User: What is the target?

Expert: It is the UPF0250 protein COB30_24000 from an Ectothiorhodospiraceae bacterium. The site spans a helix running through D101, Y104 and T108, and strands carrying F43, M48, Y85 and L114 to L117.

User: Here is the target: MSTDDTDNNGKNNGINNGNNGDRATNRNHSDDLESVIKYPCEFPVKAMGKNDAQLEAAVLDIIHRHAPGLKEGAIKTRPSSNGKYLSITITITAQNRAQLDAIYQELTDCERVLMAL

And here is the starting binder, a nanobody: EVQLLESGGGLVQPGGSLRLSCAASGRTSSIKRMGWFRQAPGKGREFVATINRSGDSTYYGDSVKGRFTISRDNSKNTAYLQMNSLRAEDTAVYYCAAKARGKPVSEGGEPGVYWGQGTQVTVSS

Structure prediction before any mutation:
């Protein structure tokens, strides 16, 4: 019947470290050095600013131009306790360092983004 | 790369004042905005204040507006947080942050921002 399609979860599926053996993936080298980030990877891009629709639109525009095709649930927002500020997290599948660097340079240049975290 | 060093934390009575400093070194010309965040035990990081390079754009968290003042001295690459009328609720570790161009993702911490190590402020009631 139809059980199987919802079963994308699981078993042993390489990209997610789904294989139990990923604990055995021997990360013992102090020499795995250059970058701690191995691509492709899920990367949470975070930005904070005043809580208005223009902040969210600006951040989404930057992300979409560099990482189109966001997955369901990729965007999470967290307003400050009184709602004046908004923290936005957009999880992307980052393909390489240049992509992430480009995103963060635009966030840094964006005046609506008070901090890119 | 940019390093941030906070100072000025300590123990103070309610109603008292403290001034925090955050001295930046390294590639300081890349810094676009400096700011302060704080984290009380068991809580998330809370925005406190931020200031742009020219000093003409400042923002404050609502819990500190009117009591705290952020300023900077670009000749010393230093941001200051003057904290007046301190309350027990202001007890936290205070972190300096700098939004800077050119931070590679592979440097430690969050991309696009540098953090100091934090300085403890304790307001005892």

Expert: Numbering is sequential along each chain, rather than by an antibody scheme. All structures and binding effects here are model predictions, and experiments might disagree.

User: Do the binder substitutions G35Q and R101E together weaken or strengthen its grip?

Expert: They greatly weaken the predicted grip, and no reliable pose emerges. In CDR3, R101 forms a salt bridge with target D109, which glutamate would probably repel. Glutamine also adds bulk where CDR1's G35 grazes target M115. Either could be responsible.

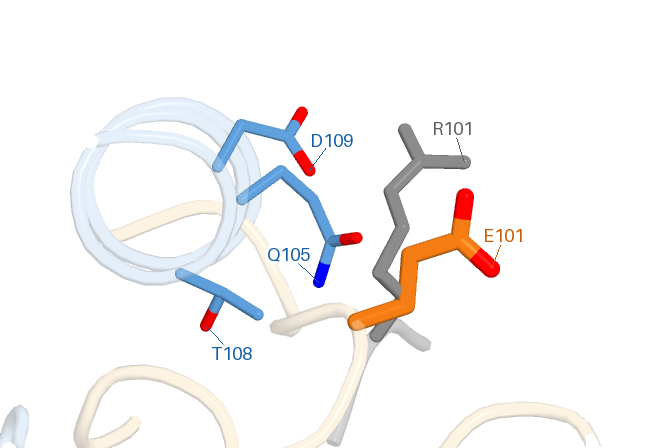
R101E overlaid on the earlier pose near target D109, with the old side chain gray, the new one orange and target residues blue. In every panel, a dashed line is a polar contact in that particular model; the discussion ignores those that don't recur across predictions.

User: Would V105I be worth keeping?

Expert: No, predicted binding declines. CDR3's V105 rests against target L100 and D101, while the isoleucine candidate has no dependable pose. The spot may be too snug for another carbon.

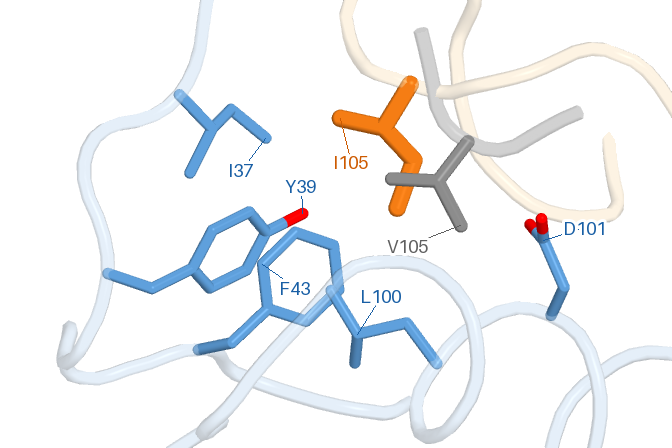
V105I with target F43, L100 and D101.

User: Consider K99D with S106D. Does the pair raise, lower or preserve binding?

Expert: It raises predicted binding greatly, giving the best design so far. K99 hydrogen-bonds to the backbone of target T108, C110 and V113; D99 instead bonds to T108 and the A116 backbone. D106 turns a glancing contact with target R97 into a salt bridge. The pose shifts, also pairing binder K32 with target E111. Neither substitution can take sole credit.

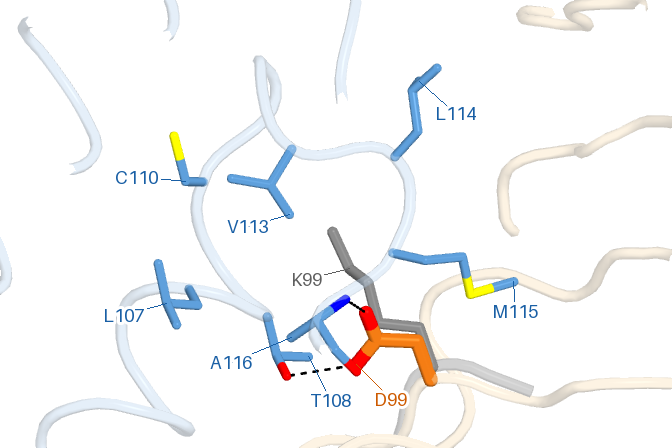
K99D with target T108, C110, V113 and A116.

User: Is D99E expected to keep, gain or lose binding?

Expert: It is likely to lose binding. The longer acid keeps the bond to target A116 and reaches M115, but gives up T108. The accompanying shift also separates binder W115 from target L117.

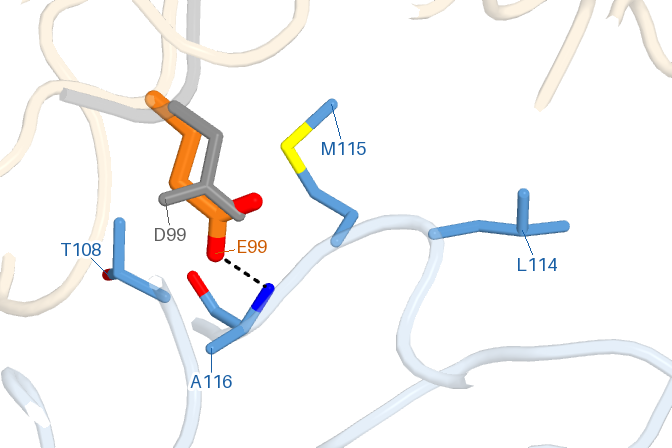
D99E with target T108, M115 and A116.

User: Does V113A weaken or strengthen the grip?

Expert: It strengthens the predicted grip, and this becomes the best design so far. The CDR3 residue keeps its backbone hydrogen bond with target A116, but now lies against M115 instead of L117. A smaller side chain may let the loop settle more comfortably along this strand.

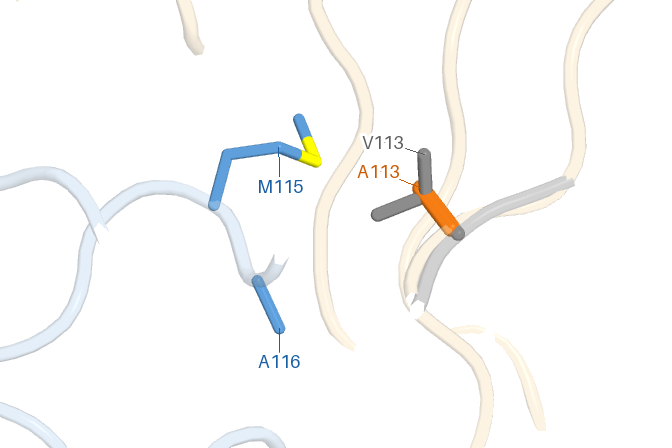
V113A with target M115 and A116, the old binder overlaid on the new pose.

User: Would G112T with A113V be worth adopting?

Expert: No, predicted binding declines sharply, with no credible pose. Binder G112 skims target Y104, A116 and L117, and A113 meets M115. Branched side chains may crowd this stretch, though earlier designs accommodate valine at 113, which casts suspicion on threonine or the combination.

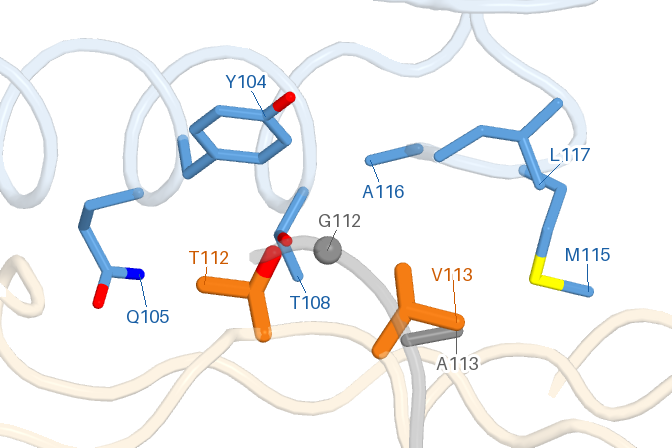
G112T and A113V overlaid on the earlier pose near target Y104, M115, A116 and L117.

User: Consider D106N with G109D. What happens to binding?

Expert: Predicted binding is preserved, and the best design so far stands. N106 replaces the salt bridge to target R97 with a hydrogen bond, so a neutral polar partner may suffice. Binder G109 only brushes target R23, and its replacement finds no lasting contact.

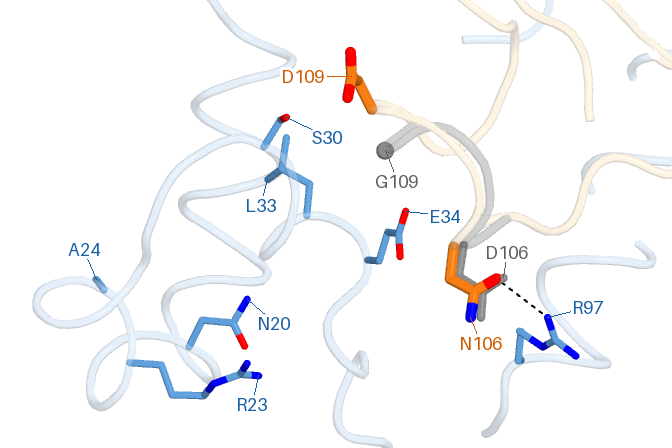
D106N and G109D with target R23 and R97.

User: Should G112L keep, gain or lose binding?

Expert: It is likely to lose binding. Leucine reaches target F43, Y104 and L117 and adds backbone hydrogen bonds, but the pose moves and binder A97 and A113 leave target M115. The new contacts apparently fail to repay that disruption.

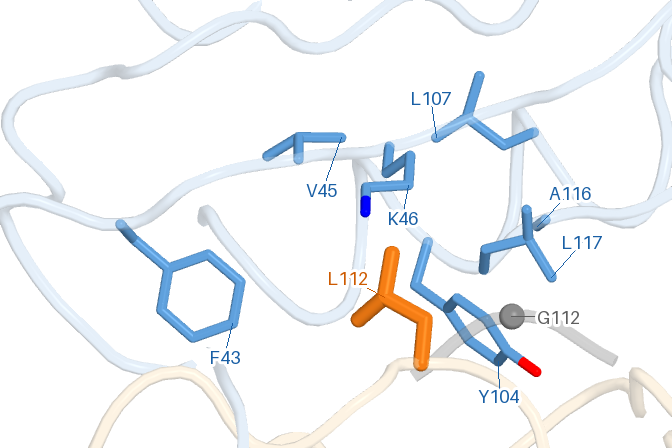
G112L with target F43, Y104 and L117.

User: Do A98L and A113L together weaken or strengthen the grip?

Expert: They weaken the predicted grip severely, leaving no trustworthy pose. Both CDR3 alanines lie near target M115, A98 only marginally. The leucines may overfill that space, but their effects cannot be separated.

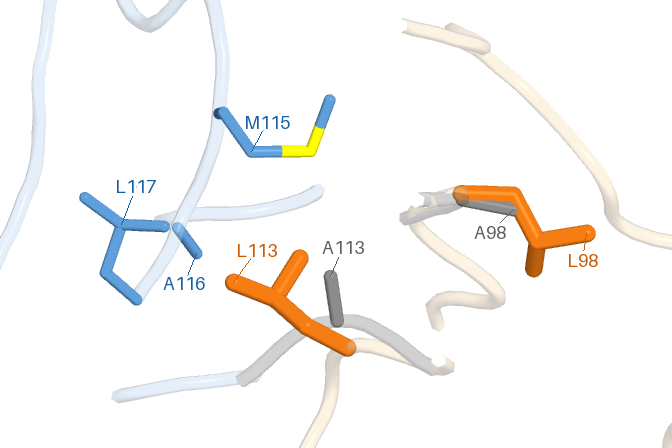
A98L and A113L overlaid on the earlier pose near target M115, A116 and L117.

User: Would D99L be worth keeping?

Expert: Yes, predicted binding improves, making this the best design so far. Aspartate here touches target M115 and bonds to the A116 backbone, whereas leucine leans on T108. Binder P111 gains target L117, while binder R33 loses its bonds to the target backbone. Removing a partly buried charge may outweigh those losses.

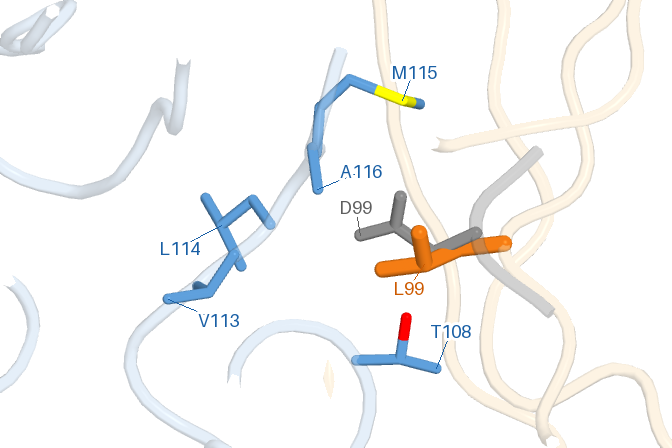
D99L with target T108, M115 and A116.

User: Consider L99M with A100L. Does that raise, lower or preserve binding?

Expert: It lowers predicted binding. Methionine keeps target T108 and extends to M115 and A116, while position 100 still only grazes T108. Binder A113 loses target M115, perhaps displaced by the longer side chain, though either substitution could matter.

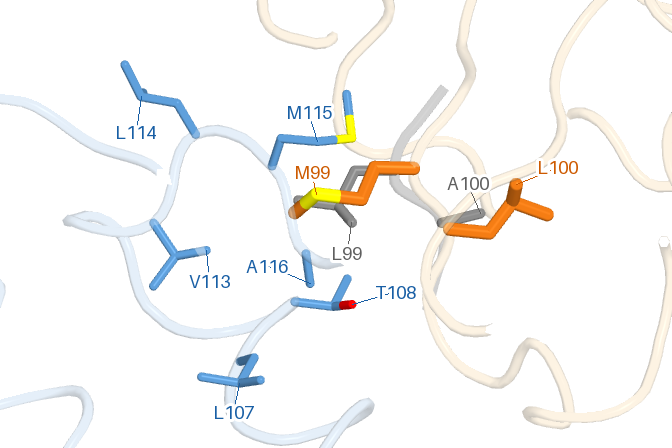
L99M and A100L with target T108, M115 and A116.

User: Is L99K with R101H expected to keep, gain or lose binding?

Expert: It is likely to keep it, so the best design so far is unchanged. Lysine stays against target T108 and restores hydrogen bonds to the T108, C110 and V113 backbone, which may compensate for burying its charge. Histidine swaps the salt bridge to target D109 for hydrogen bonds to Q105 and D109.

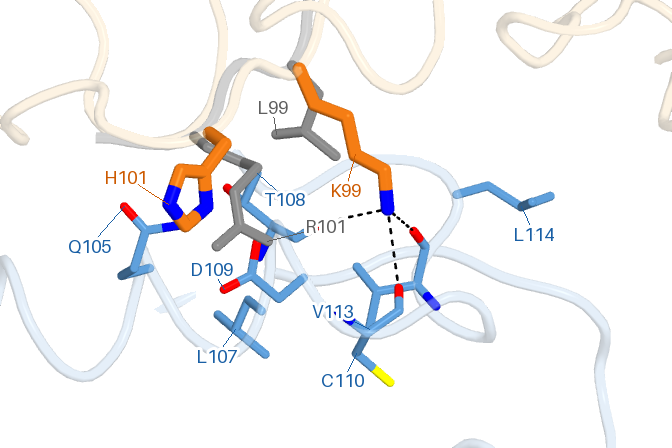
L99K and R101H with target Q105, T108, D109, C110 and V113.

User: Does Y59M weaken or strengthen the grip?

Expert: It weakens the predicted grip. Methionine at this CDR2 position meets the same target residues, K50, Y85 and L114. However, the pose shifts, breaking binder Y60's backbone bond to target Y85 and binder D62's salt bridge with target K84. The rigid ring may hold these neighbors in place.

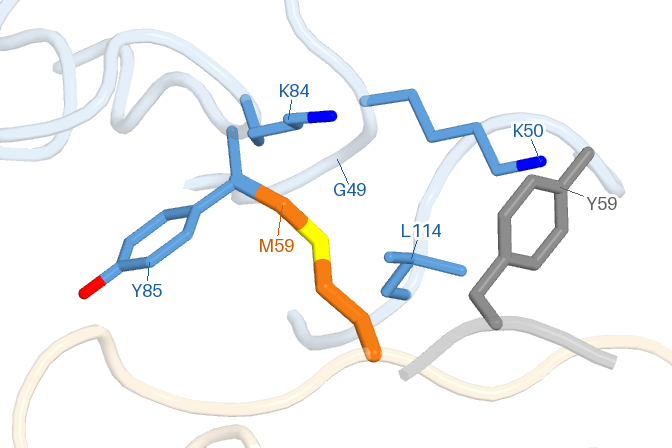
Y59M with target K50, Y85 and L114.

User: Would A113W be worth adopting?

Expert: No, predicted binding falls steeply, and no convincing pose remains. Alanine fits against target M115, where tryptophan's large ring probably has no room.

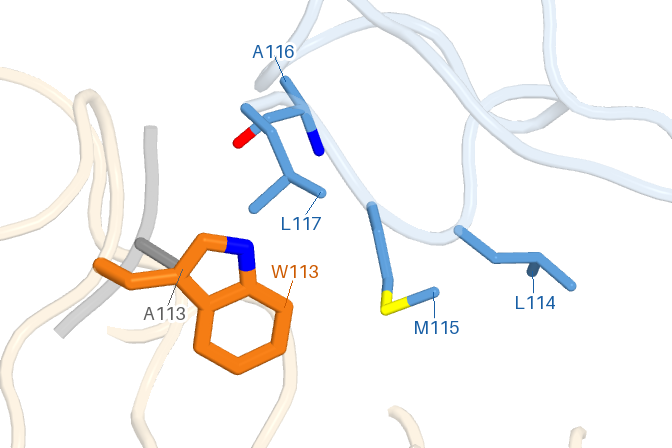
A113W with target L114, M115, A116 and L117.

User: Consider R101H alone. Does it raise, lower or preserve binding?

Expert: It preserves predicted binding and is not carried forward. Hydrogen bonds to target Q105 and D109 again replace the salt bridge, suggesting that a positive charge is optional here.

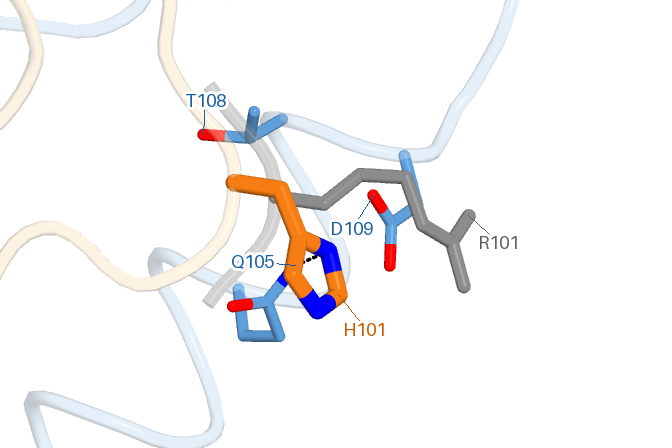
R101H with target Q105, T108 and D109.

User: Should Y59L keep, gain or lose binding?

Expert: It is likely to lose binding. Leucine still touches target K50, Y85 and L114, but binder D62 loses its salt bridge with target K84, and binder A113 leaves target M115. As with methionine, hydrophobicity alone seems a poor replacement for tyrosine.

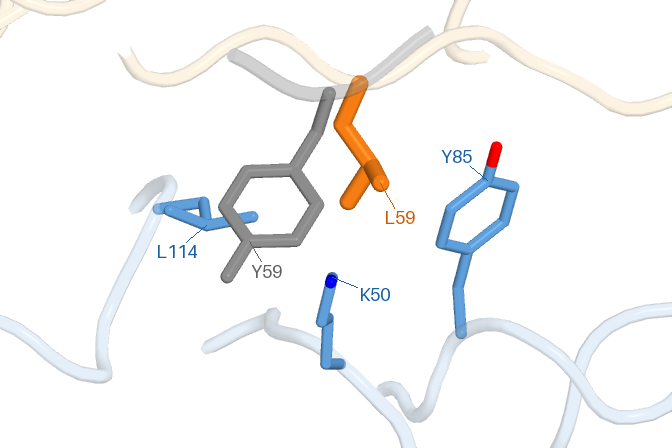
Y59L with target K50, Y85 and L114.

User: Does L99E weaken or strengthen the grip?

Expert: It weakens the predicted grip. Glutamate abandons target T108 for M115 and the A116 backbone. Binder R33 regains hydrogen bonds, but binder T50 loses target L114 and binder A113 loses target M115. An acid seems a poorer fit here than leucine.

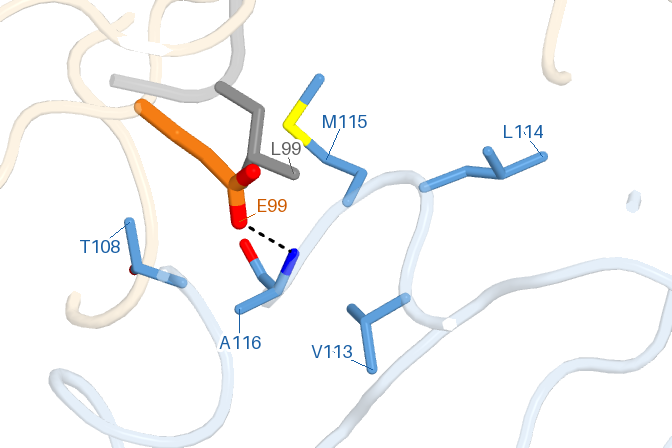
L99E with target T108, M115 and A116.

User: Which design comes out best overall?

Expert: The one carrying K99L, S106D and V113A, which has a confidently modelled interface and is predicted to bind far better than the start.

Its sequence is: EVQLLESGGGLVQPGGSLRLSCAASGRTSSIKRMGWFRQAPGKGREFVATINRSGDSTYYGDSVKGRFTISRDNSKNTAYLQMNSLRAEDTAVYYCAALARGKPVDEGGEPGAYWGQGTQVTVSS

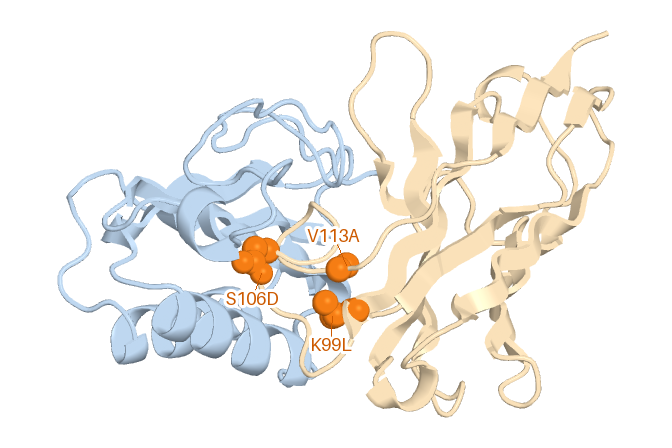
The final complex, with the target pale blue, the binder pale orange and side chains that differ from the start as orange spheres.

User: What does this target want from a binder?

Expert: The predictions favor hydrophobic cover for its strands, with binder F47 on target M48 and Y85, binder F37 and W115 on target M115, and binder P111 on target F43, Y104 and L117. Tyrosine is preferred at binder 59, and nearby D62 pairs with target K84.

Along the helix, they favor leucine at binder 99 against target T108, with lysine apparently comparable, and valine at 105 against target L100 and D101. Polar partners suit the charged residues: arginine or histidine at binder 101 for target D109, and aspartate or perhaps asparagine at 106 for target R97. Beside target M115 to L117, small residues do best, namely glycine at binder 112 and alanine at 113.

The predictions argue against extra bulk at binder 105, 112 and 113, flexible or aliphatic replacements for Y59, glutamate at 99 and, less certainly, an acid at 101.